Engineer: What is the target, and where does the antibody sit on it?

Analyst: It is a DUF1871 domain-containing protein from Paenibacillus, possibly just one domain. The modelled site is mostly helical, with aromatic side chains among glutamates and lysines, plus an adjoining loop.

Engineer: The target sequence is: MDKNLNEIKEIINEWNPIKIEPLLDDEYTVEVQLINDYLQKHEDITFSDLGEKINDIFDNKFKGYFIKTEESFYIAKKILKTK

The starting antibody Fv is: VH: QVQLQESGPGLVKPSETLSLTCTVSGGSIVNGNHIWGWIRQPPGKGLEWIGSIYNIGRTKYNPSLKSRVTISVDTSKNQFSLKMNSMTAADTAVYYCARLPSLPGSSSDSDSDGLDEYWGQGTLVTVSS VL: QSALTQPPSVSGAPGQRVAISCTGSSAYVDNDLIVHWYQQLPRTAPKLLIYGDDERPSGVPDRFSGSQSGTSASLVITGLQPEDEADYFCQSLILSLTAKVFGTGTKVTVL

Structure prediction before any mutation:
């Protein structure tokens, strides 16, 4: 298993931006994979670039339930710290 | 250029409701993903965030105040407003409306980029009998 | 009990360097901060000085710089000038509170 993928999953599940209750461990699997794929393709990414990408991923998947905010930029910083 | 102006009463009696309005000119509240907020400052003290409105009609409030605060938008007048119930002497402060800074990528409008911030001049609200 | 604590005051002579810390409380802050800094001149509204930890808006002199590490941040003023005498506030989003919080504020005095 990819160590980075599992760390991203833990961060995203803890954040739970849609506030799903109860949250299943695999609820955000697609979003986590998209984030990981984006990181693999962009080796010099900033937290601003990743935060914007996280907002776009969740907005596309959860239109009407997700609000783009500054929270994603804090999540991006957290994810980049694990690399 | 975007300009913000607070309007409302300068004096409020204890237990009554404060109503303030912020009029935005030179830009549109509905365009982009800007953050529109209310902040207050008791005389001689620090700044306290009261609440913000993201994406029209979506609000976040300071947890210590949220039981008595409502922020709303009137898109037809390009205004956003603050109501604060049950005012006490401790609520005496200068009240500011502002467009708060956003991080890159959280705005996509034709205004200045989301890095600019704007504050009103502030309005003193005194709570006194 | 404030989530973001600053020293109440710092001072320096013209031309000197001063630094202002902004420290996240362990009671509330468990992740890296993203910090904005505001300058407030007497009887005026706050003005954005630094955003996103270390970026300067257009028109802010390069003698102002910001940095961030973990749950703390710092604003540095080099070449201190009389017009820098003001109150300075850090500001961040505190995720555990879902709230924007201003720091306790620092008065800079130019001697």
């Amino acid at each position: 298993m990819d160590k980075n993928l599992n760390e991203i999953k833990e961060i995203i599940n803890e954040w739970n931006p849609i506030k799903i209750e109860p949250l299943l461990d695999d609820e955000y699997t697609v979003e986590v994979q998209l984030i990981n794929d984006y990181l693999q393709k962009h080796e010099d990414i900033t937290f601003s670039d990743l935060g914007e990408k996280i907002n776009d991923i969740f907005d596309n998947k959860f239109k009407g339930y997700f609000i783009k905010t500054e929270e994603s930029f804090y999540i991006a910083k957290k994810i980049l710290k694990t690399k | 250029q975007v300009q913000l102006q607070e309007s409302g009463p300068g004096l409020v009696k204890p237990s009554e409701t404060l109503s303030l309005t912020c009029t935005v000119s030179g830009g549109s509240i509905v365009n982009g993903n800007h953050i529109w907020g209310w902040i207050r400052q008791p005389p001689g003290k620090g700044l306290e965030w009261i609440g913000s409105i993201y994406n029209i009609g979506r609000t976040k409030y300071n947890p210590s105040l949220k039981s008595r605060v409502t922020i709303s938008v009137d898109t037809s007048k390009n205004q956003f407003s603050l109501k604060m119930n049950s005012m006490t002497a401790a609520d005496t402060a200068v009240y500011y409306c502002a467009r708060l800074p956003s991080l890159p990528g959280s705005s996509s409008d034709s205004d200045s980029d989301g890095l600019d911030e704007y504050w009103g001049q502030g309005t003193l609200v005194t709570v006194s009998s | 009990q404030s989530a973001l604590t600053q020293p109440p005051s710092v001072s320096g002579a013209p031309g000197q360097r001063v630094a202002i810390s902004c420290t996240g409380s362990s009671a509330y802050v468990d992740n890296d901060l993203i910090v904005h800094w505001y300058q407030q001149l007497p009887r005026t509204a706050p003005k954005l000085l630094i955003y996103g930890d270390d970026e300067r808006p257009s028109g802010v002199p390069d003698r102002f710089s910001g940095s961030q590490s973990g749950t703390s941040a710092s604003l540095v003023i080099t070449g201190l000038q009389p017009e820098d005498e003001a109150d300075y506030f850090c500001q961040s989003l505190i995720l555990s509170l879902t709230a924007k919080v201003f720091g306790t504020g620092t008065k800079v005095t130019v001697l």

Analyst: Numbering runs sequentially along each chain. All structures and binding changes here are a model's predictions, not measurements. Each mutant is compared with the parent, the best design so far.

Engineer: What about light-chain leucine 93 to proline?

Analyst: Leu93, in CDR-L3, rests against target Glu70, Glu71 and Tyr74, and its backbone hydrogen-bonds to Tyr74. The mutant is a far poorer predicted binder. No reliable pose emerges. Proline lacks an amide hydrogen and restricts the backbone, so it may disrupt both bonding and packing.

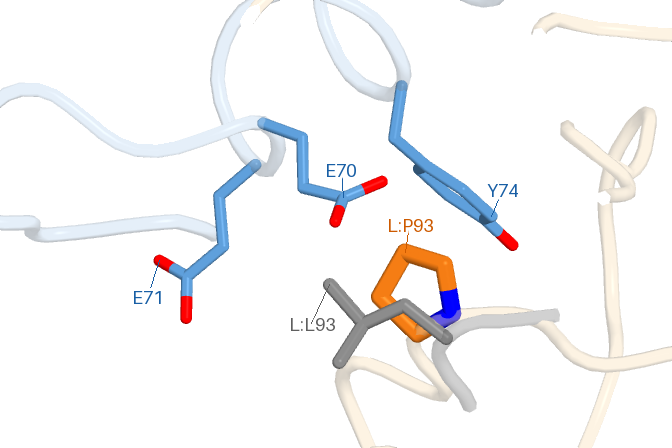
Light-chain leucine 93 to proline near target Glu70, Glu71 and Tyr74, with the old side chain gray, the new one orange and target residues blue. Only one of the repeated predictions is pictured each time, with dashes for its possible hydrogen bonds; the text follows the consensus of the predictions, so the two can differ.

Engineer: And light-chain threonine 98 to asparagine?

Analyst: Thr98, in the same loop, only grazes target Glu71. Predicted binding is about the same. Asparagine grazes it too, suggesting a peripheral position where either polar residue serves.

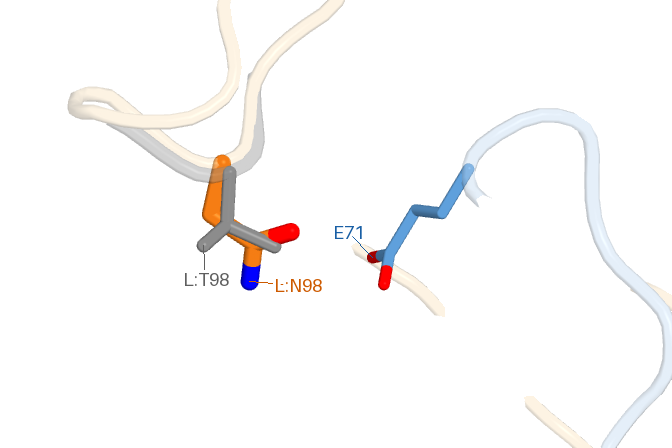
Light-chain threonine 98 to asparagine beside target Glu71.

Engineer: How does light-chain isoleucine 34 to histidine fare?

Analyst: Ile34, in CDR-L1, nestles among target Phe47, Phe73, Tyr74 and Lys77, with a backbone hydrogen bond to Tyr74. This is a much poorer predicted binder. The model cannot place it confidently; a flat, polar ring probably suits this greasy patch badly.

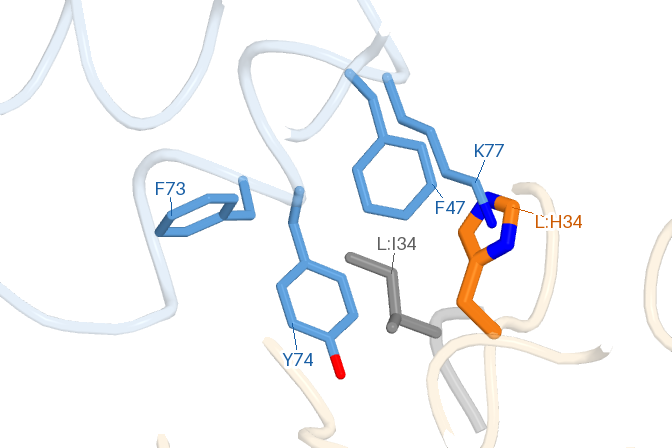
Light-chain isoleucine 34 to histidine, laid onto the parent's pose, with target Phe47, Phe73, Tyr74 and Lys77.

Engineer: What of its neighbor, light-chain leucine 33 to isoleucine?

Analyst: Leu33 hydrogen-bonds to target Lys77 through its backbone. The mutant is a comparable predicted binder. Isoleucine keeps that bond, which plausibly depends little on side-chain branching.

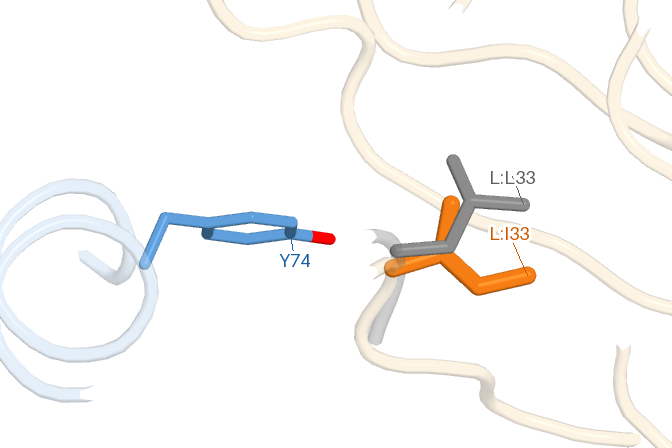
Light-chain leucine 33 to isoleucine near target Tyr74.

Engineer: What happens with light-chain serine 92 to lysine?

Analyst: Ser92, in CDR-L3, hydrogen-bonds to target Tyr74. The result is a far poorer predicted binder. Lysine hardly reaches the tyrosine, and light-chain framework Gln68 loses its hydrogen bond to target Lys77. A long, charged chain apparently cannot replace the compact hydroxyl.

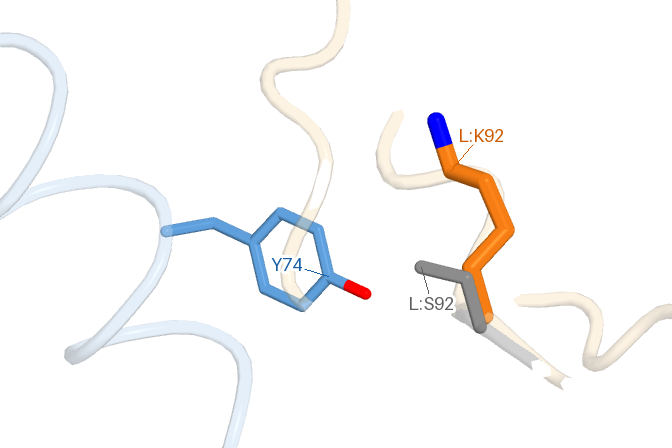
Light-chain serine 92 to lysine beside target Tyr74.

Engineer: And light-chain isoleucine 34 to threonine?

Analyst: The parent's isoleucine lies against the target's aromatic cluster and Lys77. Threonine makes a much poorer predicted binder. It still meets Tyr74 and Lys77, but loses both phenylalanines and the backbone bond. Light-chain Leu33, Gln68 and Ser92 also lose their hydrogen bonds. Contacts form elsewhere, but light-chain Asp30 ends up near the like-charged target Glu14. A smaller, more polar residue seems unable to hold the original arrangement.

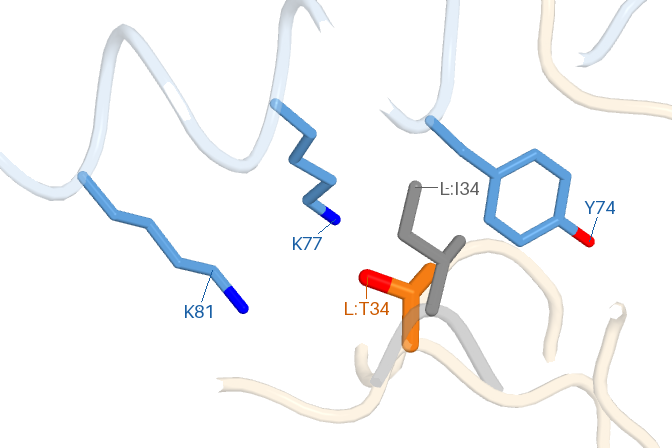
Light-chain isoleucine 34 to threonine, with the parent laid onto the new pose, near target Tyr74, Lys77 and Lys81.

Engineer: What about light-chain isoleucine 34 to leucine?

Analyst: Again the starting contacts are target Phe47, Phe73, Tyr74 and Lys77. This time predicted binding is essentially unchanged. Leucine keeps them all, along with the backbone bond, suggesting that hydrocarbon bulk matters more than branching. Nearby, light-chain Asp32 loses its salt bridge to target Lys81, while light-chain Asn31 gains packing on Lys78 and Lys81. The starting design remains the parent.

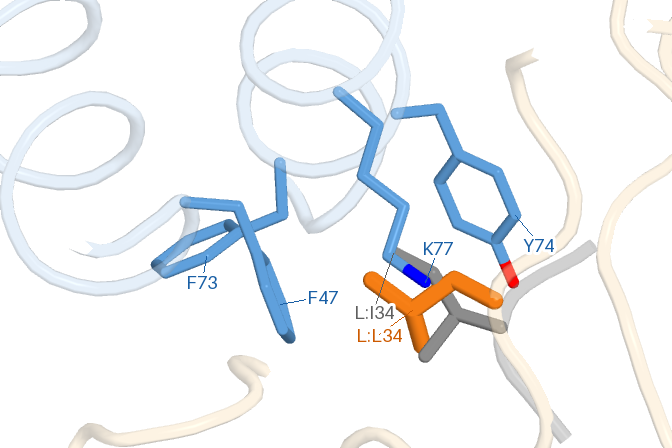
Light-chain isoleucine 34 to leucine among target Phe47, Phe73, Tyr74 and Lys77.

Engineer: How does light-chain aspartate 32 to glutamate do?

Analyst: Asp32, in CDR-L1, leans on target Lys81 and forms a salt bridge with it. The mutant is a better predicted binder and becomes the parent. Glutamate keeps the bridge and also lies against Lys77 and Lys78. Its extra methylene probably lets it reach further into this positive patch, although light-chain Leu93 loses contact with target Glu71.

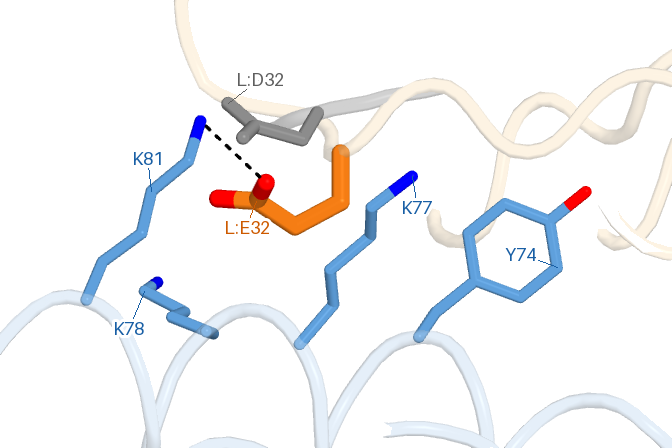
Light-chain aspartate 32 to glutamate with target Tyr74, Lys77, Lys78 and Lys81.

Engineer: On that parent, what about light-chain isoleucine 34 to serine?

Analyst: Ile34 still sits against the target's aromatic rings and Lys77. Serine gives a far poorer predicted binder. There is no trustworthy pose to inspect, but a small, polar residue would be expected to leave that patch uncovered.

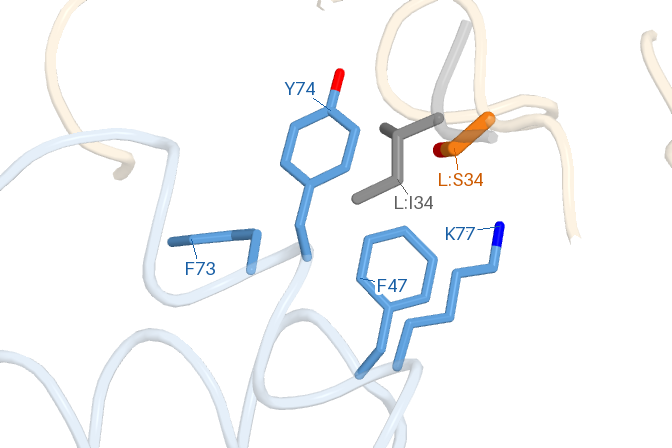
Light-chain isoleucine 34 to serine, laid onto the parent's pose, with target Phe47, Phe73, Tyr74 and Lys77.

Engineer: And heavy-chain serine 102 to histidine?

Analyst: Ser102, in CDR-H3, has no consistent contact with the target in this parent. The mutant is an equivalent predicted binder. Histidine finds no steady partner either, which likely explains the indifference.

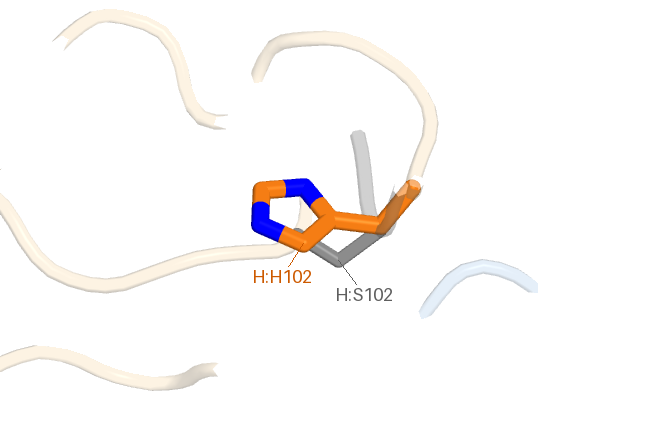
Heavy-chain serine 102 to histidine, with no target residue close enough to draw.

Engineer: What does heavy-chain asparagine 55 to arginine do?

Analyst: Asn55, in CDR-H2, just brushes Ile67 in the target's loop. Predicted binding stays about level. Arginine brushes the same residue, so its length and charge appear to go unused.

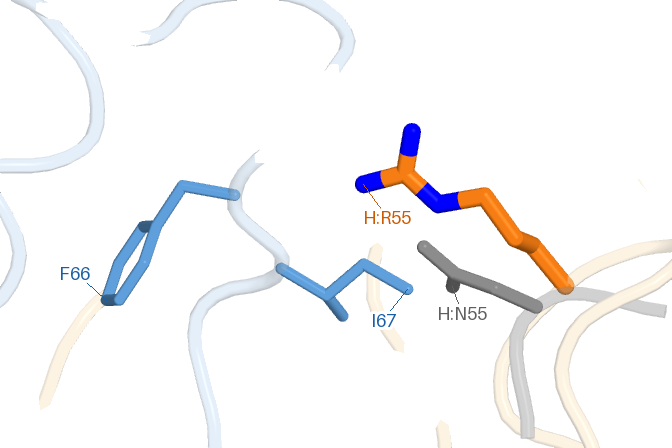
Heavy-chain asparagine 55 to arginine near target Phe66 and Ile67.

Engineer: What about light-chain serine 92 to lysine, now with Glu32 present?

Analyst: The serine still hydrogen-bonds to target Tyr74. This mutant is a poorer predicted binder. Lysine now packs against the tyrosine, and gains elsewhere include a hydrogen bond from light-chain His36 to target Glu70. But the bonds from light-chain Ser92 and Gln68 vanish again, and the additions apparently do not compensate.

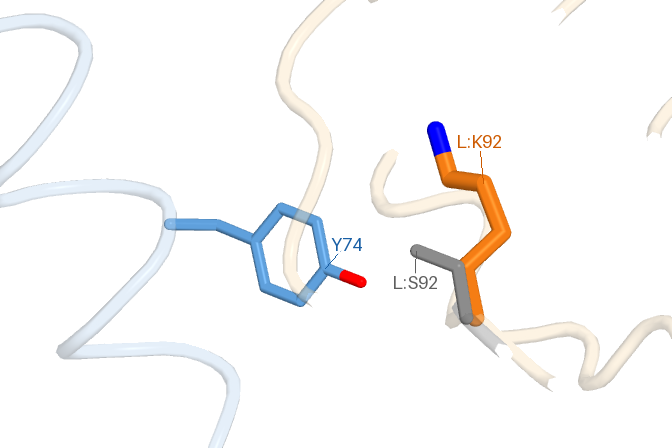
Light-chain serine 92 to lysine in the Glu32 parent, beside target Tyr74.

Engineer: And light-chain glutamate 32 to tryptophan?

Analyst: Glu32 touches target Lys77, Lys78 and Lys81, forming a salt bridge with Lys81. Tryptophan yields a poorer predicted binder. The ring rests on Lys78 and Lys81, but the bridge and the Lys77 contact are gone. Even with extra CDR-L3 packing, bulk seems an inadequate substitute for charge.

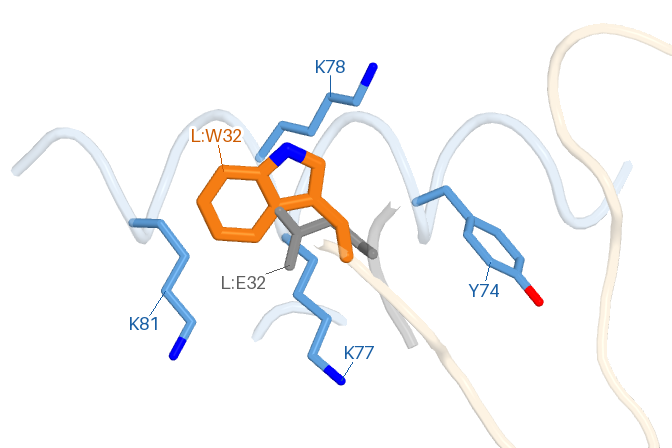
Light-chain glutamate 32 to tryptophan with target Tyr74, Lys77, Lys78 and Lys81.

Engineer: How about light-chain glycine 52 to asparagine?

Analyst: Gly52, in CDR-L2, makes only glancing contact with target Phe47. The mutant is a better predicted binder, so it becomes the parent, retaining Glu32. Asparagine packs against Phe47 and Phe73, probably filling space that glycine leaves empty. Hydrogen bonds also form from light-chain His36 to target Glu70 and from light-chain Glu55 to target Ser48, while heavy-chain Pro104 settles against Glu70. These may share in the gain.

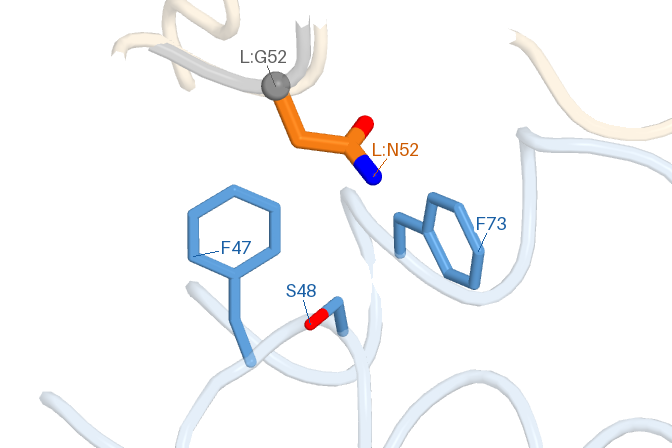
Light-chain glycine 52 to asparagine near target Phe47, Ser48 and Phe73.

Engineer: What happens with light-chain glutamate 32 to glutamine?

Analyst: Glu32 still spans the target's lysine patch and pairs with Lys81. Glutamine makes a far poorer predicted binder. It touches only Lys78, and light-chain Leu95 loses contact with target Glu71. Since glutamine is similar in size but neutral, the negative charge is probably what matters.

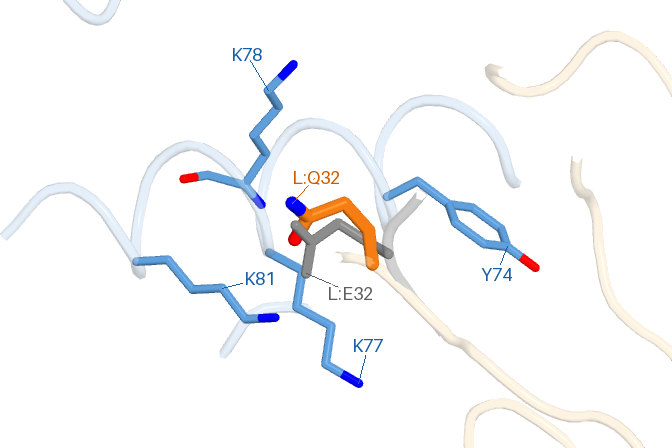
Light-chain glutamate 32 to glutamine with target Tyr74, Lys77, Lys78 and Lys81.

Engineer: Which design is best overall?

Analyst: The one combining light-chain aspartate 32 to glutamate with light-chain glycine 52 to asparagine. It is a far better predicted binder than the starting design, with a confidently modelled interface. Its sequence is: VH: QVQLQESGPGLVKPSETLSLTCTVSGGSIVNGNHIWGWIRQPPGKGLEWIGSIYNIGRTKYNPSLKSRVTISVDTSKNQFSLKMNSMTAADTAVYYCARLPSLPGSSSDSDSDGLDEYWGQGTLVTVSS VL: QSALTQPPSVSGAPGQRVAISCTGSSAYVDNELIVHWYQQLPRTAPKLLIYNDDERPSGVPDRFSGSQSGTSASLVITGLQPEDEADYFCQSLILSLTAKVFGTGTKVTVL

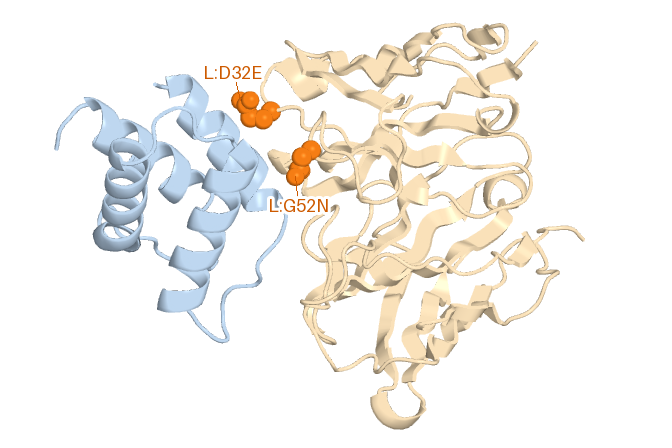
The whole final complex, with the target pale blue, the binder pale orange and the side chains at light-chain positions 32 and 52 as orange spheres.

Engineer: So what does this target want from a binder?

Analyst: The predictions favor covering its aromatic patch while pairing with the surrounding charges, mainly through the light chain. Light-chain position 34 needs a sizeable aliphatic residue, isoleucine or leucine, against target Phe47, Phe73 and Tyr74, and asparagine at light-chain 52 extends that coverage. Light-chain 32 favors an acid, preferably glutamate, facing the target's lysines. Light-chain Ser92 and Leu93 are worth keeping for their hydrogen bonds to Tyr74. Salt bridges from light-chain Asp53 to target Lys77 and from light-chain Lys100 to target Glu70 also feature, though no mutant tests them.

In the light chain, the predictions disfavor small or polar residues at 34, neutral replacements at 32, lysine at 92 and proline at 93. The mutations tried at light-chain 33 and 98 and heavy-chain 55 and 102 make little predicted difference.